Interviewer: The target is the cell division protein ZapA from Cryptobacteroides: MKRIITVPTLGGIYKFTADSPEDEEIIRKVAKAVNSKSEGLKKMYPGKTEAEISRMIALNEGIKAARMQKLLESIEDEVGIMQKELESYLDNIVKI

The starting nanobody, numbered sequentially along its chain, is: EVQLVESGGGLVQAGGSLRLSCVASGITISDNLLAWYRQPPGNERDWVATIYGSFIDYADSVKGRFTVSRDNAKNTLYLQMNSLEPEDTATYYCWDDDNKIWGQGTLVTVSS

The two are predicted to dock like this:
Amino acid sequence: MKRIITVPTLGGIYKFTADSPEDEEIIRKVAKAVNSKSEGLKKMYPGKTEAEISRMIALNEGIKAARMQKLLESIEDEVGIMQKELESYLDNIVKI
Amino acid sequence: EVQLVESGGGLVQAGGSLRLSCVASGITISDNLLAWYRQPPGNERDWVATIYGSFIDYADSVKGRFTVSRDNAKNTLYLQMNSLEPEDTATYYCWDDDNKIWGQGTLVTVSS
């Protein structure tokens, strides 16, 4: 069930399309976590602007997402290899 | 229970090296905003270094001598301290800003 939600975060108000109640929960949780991270970074880097802080968050989250995607691809490859090995093993057991 | 536990402190002569560890339990620190602080005897707690993903920054007094790193598999933050000076004598604390918790501290004493 899709819906448009309004989410306040990072000093702004943003609209998202949530594909499900679970997706809405993810969006709201991330918005809260990113806002908390922004506040922490402002305390540790008081000379940086909100734009600079936001760029730091965006880069770190982007790198994190890319690393998670590479890990997922590696797991899919490993599963594929194991499936082929199982198929080969089963084929050899059946053949006499 | 959520906690941070520092270790690796001790007595070392000037010019020496120590590696401090901060092991987290009850939380995952891998993507958190983390920092090292130190409190010299009879003084306020001073910022030493911050790590947030690939962004790492140091106080001027420790640049080039101290290195922060993180081992996500061990859920551990490290502080490698080289070329130690008597002025580095302090209790060293790790801080997790995401969870707003301090470690208990580990004492480093640098003798001349």

Designer: All structures and binding effects here are computed predictions, so they may be mistaken.

Interviewer: What does the first step, A35F+D57N, do?

Designer: The binder's A35 rests against target M44, and its D57 against target Y45. Predicted binding is about the same, so the starting design remains the reference. F35 still meets M44 and N57 adds a hydrogen bond to its backbone, but binder L33 loses touch with target G40 and M44. Gains and losses may cancel.

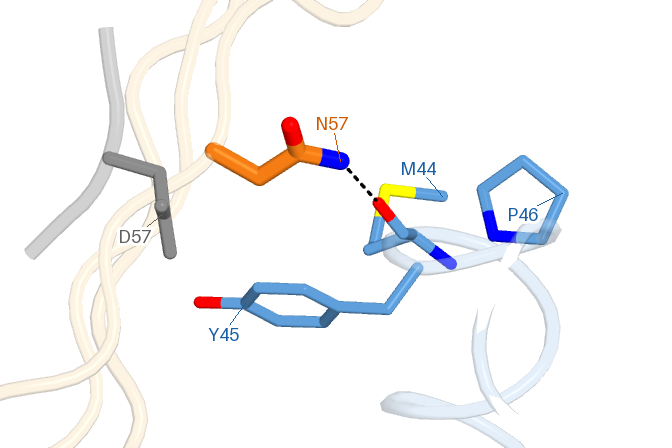
D57N beside target M44, Y45 and P46, with the old side chain gray, the new one orange and target residues blue. Only one of the repeated predictions is pictured each time, with dashes for its possible hydrogen bonds; only those that persist from model to model count as bonds in the text.

Interviewer: And Y52Q+G53S+S54N, in CDR2?

Designer: Binder Y52 lies against target K37, L41, I57 and N60, while G53 and S54 only graze N60. The modelled interface deteriorates sharply, and no reliable placement emerges for the binder. Losing the aromatic ring is a plausible cause, though any of the three could contribute.

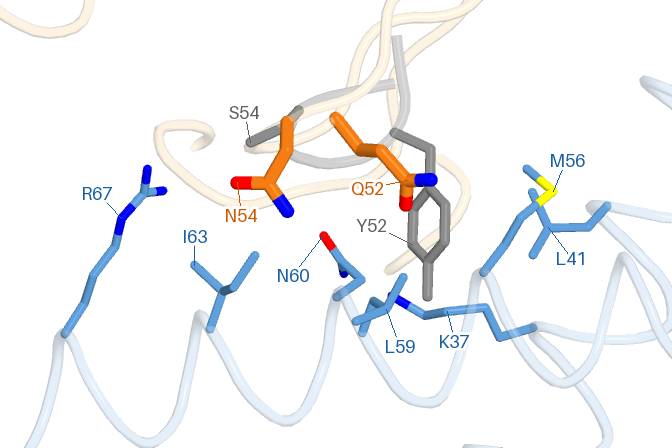
Y52Q and S54N with target K37, L41, M56, L59, N60, I63 and R67.

Interviewer: What about N32R+L33F+Y52H?

Designer: Besides Y52, this alters two CDR1 residues: N32, which skims target K37, and L33, which sits against target G40, L41 and M44. Predicted binding is far weaker, again without a trustworthy arrangement. Two largely nonpolar contact residues change shape together, so I cannot separate their effects.

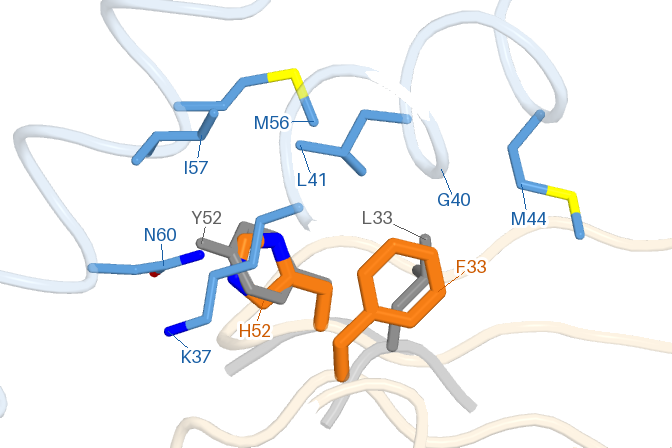
Y52H and L33F with target K37, G40, L41, M44, M56, I57 and N60.

Interviewer: How does G53R fare by itself?

Designer: Binder G53 hardly reaches target N60. Predicted binding is essentially unchanged, and the reference stays. The arginine hydrogen-bonds to N60 and leans on target I63, but it also brings a positive charge near target R67, and binder Y52 loses target I57. These costs may offset the additions.

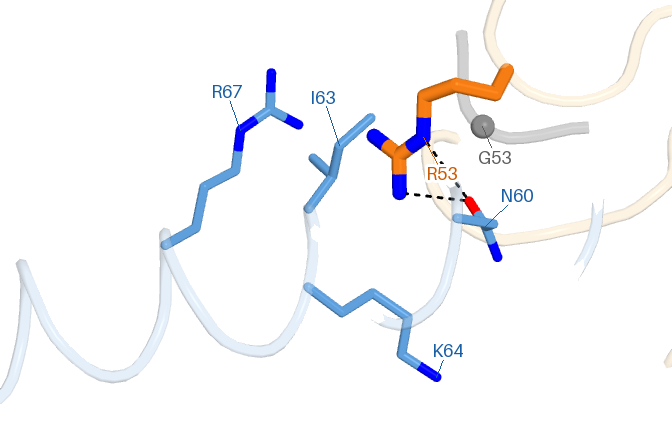
G53R with target N60, I63, K64 and R67.

Interviewer: What happens with D97N, in CDR3?

Designer: Binder D97 only brushes target G40 and M44. With asparagine the modelled interface improves, making this the new reference. N97 hydrogen-bonds to target S36, including its backbone. Unlike a charged aspartate, the amide can donate a hydrogen bond and is easier to bury, which probably helps. Elsewhere, the binder's framework W47 settles against target M44 and Y45, and Y52 bonds to target E61.

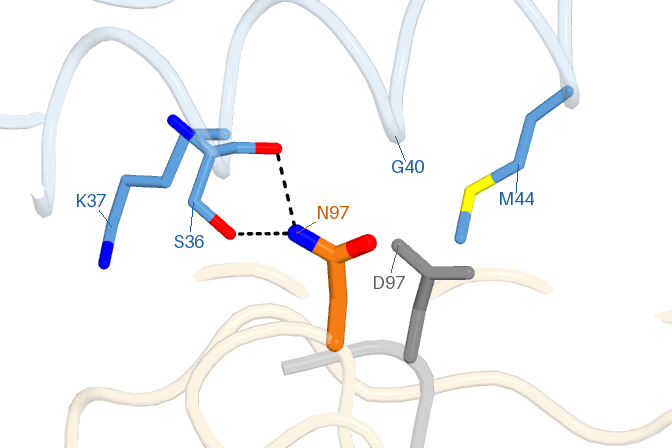
D97N with target S36, K37, G40 and M44.

Interviewer: Where does D57T+D98W lead?

Designer: In the reference, binder D57 hydrogen-bonds to target Y45, and D98 forms a salt bridge with target K37. Predicted binding is weaker. T57 and W98 still touch those partners, but the hydrogen bond and salt bridge are gone, as are W47's contacts. Simple contact seems a poor replacement for these polar pairings, though either substitution could be responsible.

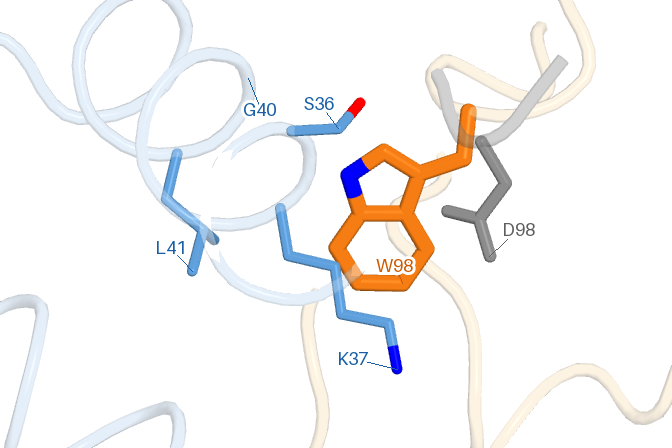
D98W with target S36, K37, G40 and L41.

Interviewer: And Y52Q alone?

Designer: The binder's tyrosine spans target K37, L41, I57 and N60 and bonds to E61. Replacing it makes the modelled interface deteriorate. Glutamine makes only faint contact with K37, L41 and N60, suggesting that this site needs a broad ring to cover it.

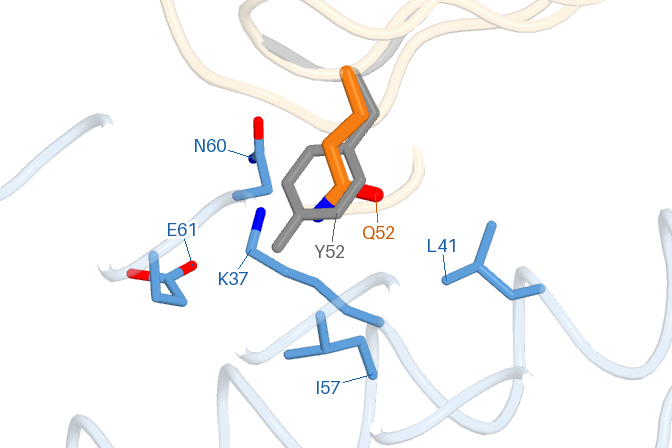
Y52Q with target K37, L41, I57, N60 and E61.

Interviewer: What comes of T50V+Y52W?

Designer: Binder T50 touches target M44, and Y52 occupies the site just described. Predicted binding is stronger, and both substitutions enter the reference. V50 keeps the M44 contact, while W52 covers target K37, I57, N60 and E61 and makes a backbone hydrogen bond to N60. Binder S54 also bonds to N60, and W47 to the M44 backbone. A larger ring and a nonpolar neighbor for methionine both make sense, but the credit belongs to the pair.

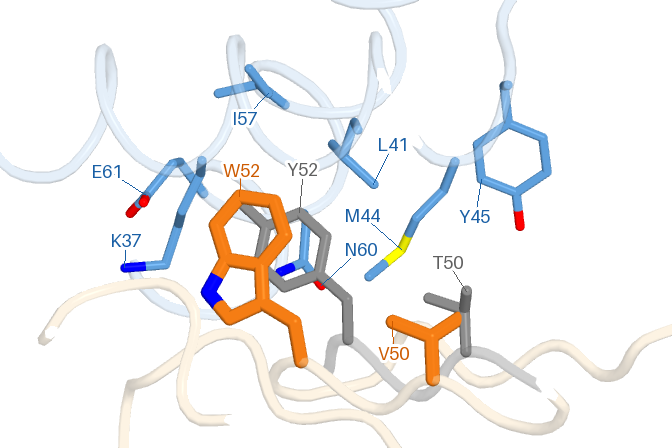
Y52W and T50V with target K37, L41, M44, Y45, I57, N60 and E61.

Interviewer: How about G53S+F55Y?

Designer: Binder G53 is still barely within reach of target N60, and F55 lies against target Y45 and M56. The modelled interface deteriorates. Y55 keeps those contacts and adds a hydrogen bond to Y45, while S53 skims target N60 and K64. The contacts do not explain the decline.

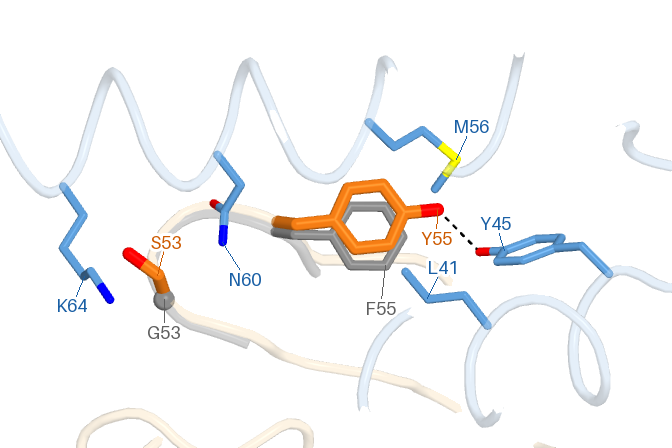
F55Y and G53S with target L41, Y45, M56, N60 and K64.

Interviewer: What about V50L+G53T+F55T?

Designer: This changes the same two positions plus binder V50, which rests on target M44. Predicted binding comes out weaker. L50 extends to target Y45 and T53 meets target K64, but T55 gives up Y45 and M56 for a hydrogen bond to N60. Binder D31 also loses its salt bridge to K64, and W47 its bond to M44. Those losses may outweigh the gains.

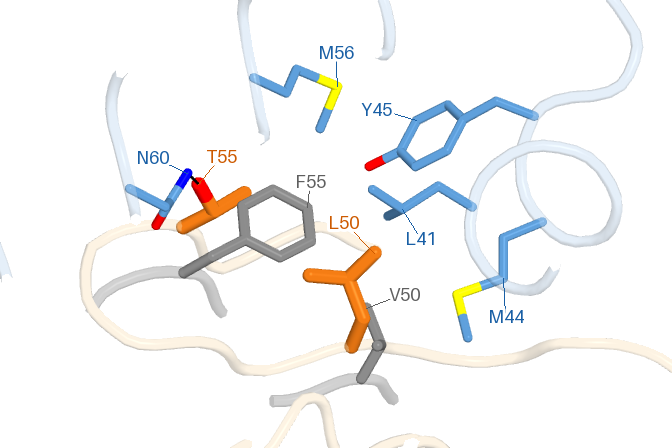
F55T and V50L with target L41, M44, Y45, M56 and N60.

Interviewer: And V50I+S54A+F55L?

Designer: Binder V50 contacts target M44, and F55 target Y45 and M56. S54 touches target I63 and hydrogen-bonds to R67 and, through its backbone, to N60. The modelled interface improves, so all three are carried forward. I50 reaches both M44 and Y45. A54 gives up R67 but keeps I63 and N60, while L55 holds M56 and gains a backbone bond to N60. Binder W52 now reaches target L41 too. These nonpolar side chains probably fit the hydrophobic surface more closely as a group.

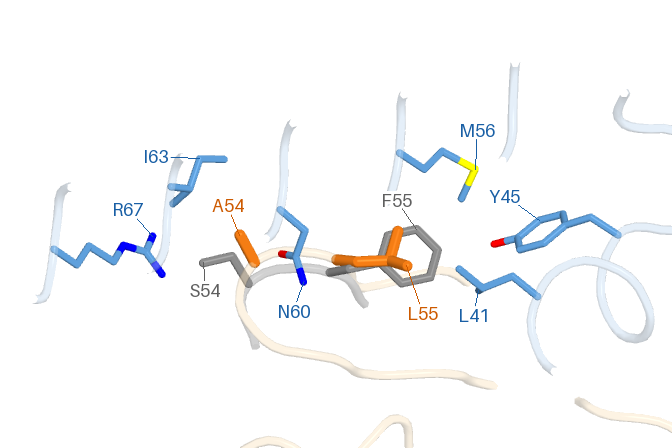
F55L and S54A with target L41, Y45, M56, N60, I63 and R67.

Interviewer: What does I50V+D98Q do?

Designer: Binder I50 bridges target M44 and Y45, and D98 pairs with the charge of target K37. Predicted binding weakens. The shorter valine no longer reaches Y45, and neutral Q98 only grazes target A33 and K37. Either loss could matter, and binder D31 and W47 also lose hydrogen bonds.

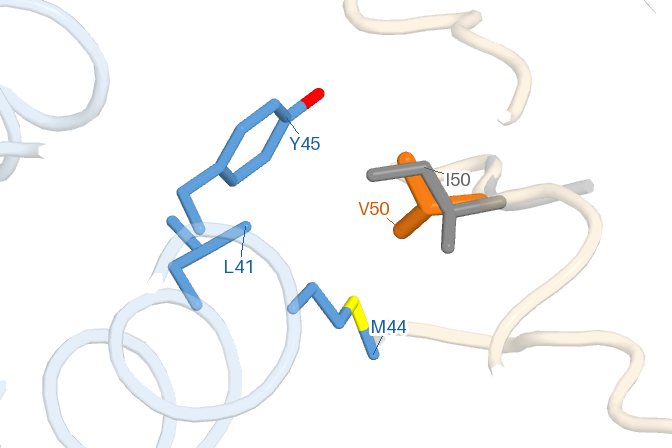
I50V with target L41, M44 and Y45.

Interviewer: What is the result of L33Y+N97T?

Designer: Binder L33 nestles among target K37, G40, L41 and M44, while N97 bonds to the backbone of target S36. The modelled interface deteriorates severely, leaving no dependable pose from which to read contacts. This step alone cannot tell me which substitution does the harm.

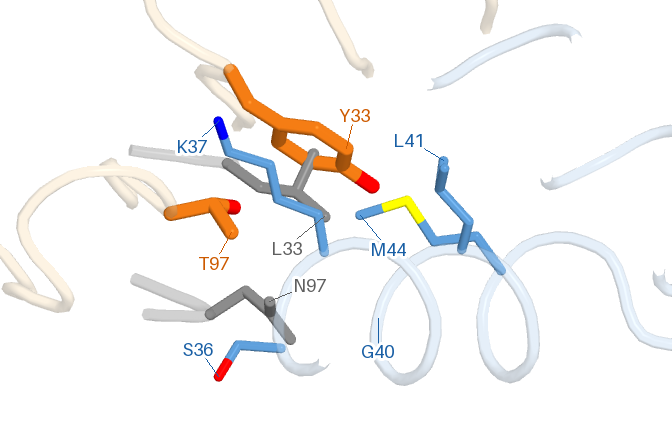
L33Y and N97T with target S36, K37, G40, L41 and M44.

Interviewer: Then what about L33Y with N97 left in place?

Designer: Only the leucine facing target K37, G40, L41 and M44 changes, and predicted binding is still far weaker. Y33 touches the same residues and even bonds to the G40 backbone. However, binder D31 and L55 lose their backbone bonds to target K37 and N60, and I50 loses target Y45. The ring may be too bulky here, pushing other contacts apart.

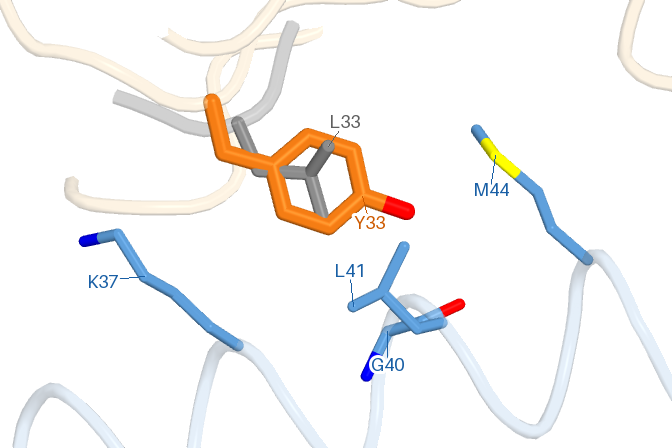
L33Y with target K37, G40, L41 and M44.

Interviewer: How does D31G+N32G+I50L turn out?

Designer: Binder D31 makes a backbone bond to target K37 and a salt bridge with target K64. N32 skims K37, and I50 touches target M44 and Y45. The modelled interface deteriorates. L50 keeps both partners, but neither glycine holds a lasting contact. Losing D31's interactions and loosening the loop are likely costs, although the leucine may contribute.

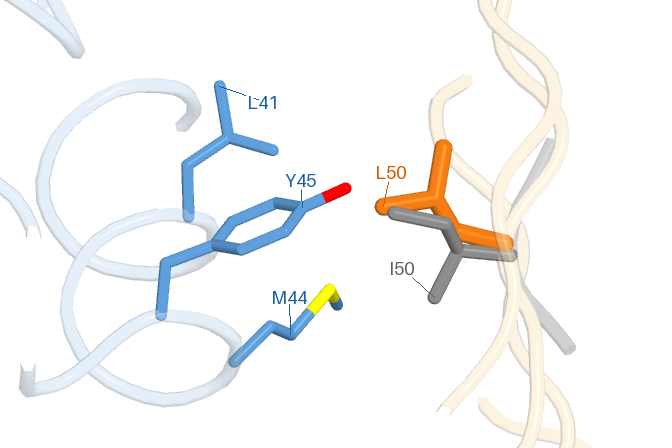
I50L with target L41, M44 and Y45.

Interviewer: And L55F+N97D, which restores two starting residues?

Designer: Binder L55 touches target M56 and makes a backbone bond to N60, while N97 bonds to target S36. Predicted binding is much weaker. F55 retains M56 without the N60 bond, and D97 only brushes S36 and G40. This agrees with the earlier gain from D97N alone, though the share due to L55F is unknown.

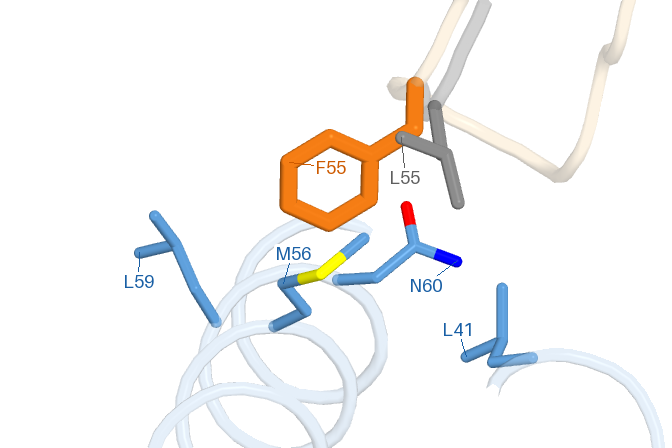
L55F with target L41, M56, L59 and N60.

Interviewer: Which design is best overall?

Designer: The reference carrying T50I+Y52W+S54A+F55L+D97N. Its predicted binding is far stronger than the start's, with moderate confidence in the modelled interface. Its sequence is: EVQLVESGGGLVQAGGSLRLSCVASGITISDNLLAWYRQPPGNERDWVAIIWGALIDYADSVKGRFTVSRDNAKNTLYLQMNSLEPEDTATYYCWDNDNKIWGQGTLVTVSS

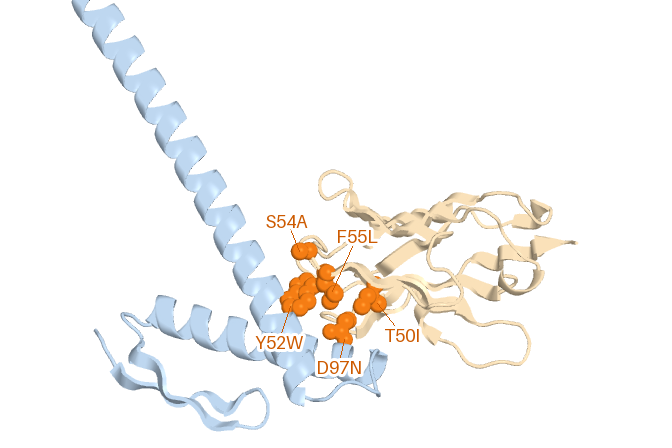
The final complex, with the target pale blue, the binder pale orange and side chains that differ from the start as orange spheres.

Interviewer: So what does this target want from a binder?

Designer: The predictions favor close nonpolar coverage of its mostly helical surface. That means a large aromatic at binder position 52, over target K37, L41, I57, N60 and E61, and leucine at 33, beside target G40 and M44. Binder W47 and I50 cover target M44 and Y45, while A54 and L55 meet target I63 and M56 and make backbone bonds to N60. Positions 50, 54 and 55 are supported only by combined substitutions.

Around this core, the predictions favor a neutral amide at binder position 97 for target S36. They also favor keeping the binder's aspartates at 31 and 98, opposite target K64 and K37, and D57 near target Y45, though none is changed in isolation. They argue against tyrosine at 33, glutamine at 52 and aspartate at 97, and show no benefit from enlarging G53. An extra hydrogen bond is not enough if the surrounding fit suffers.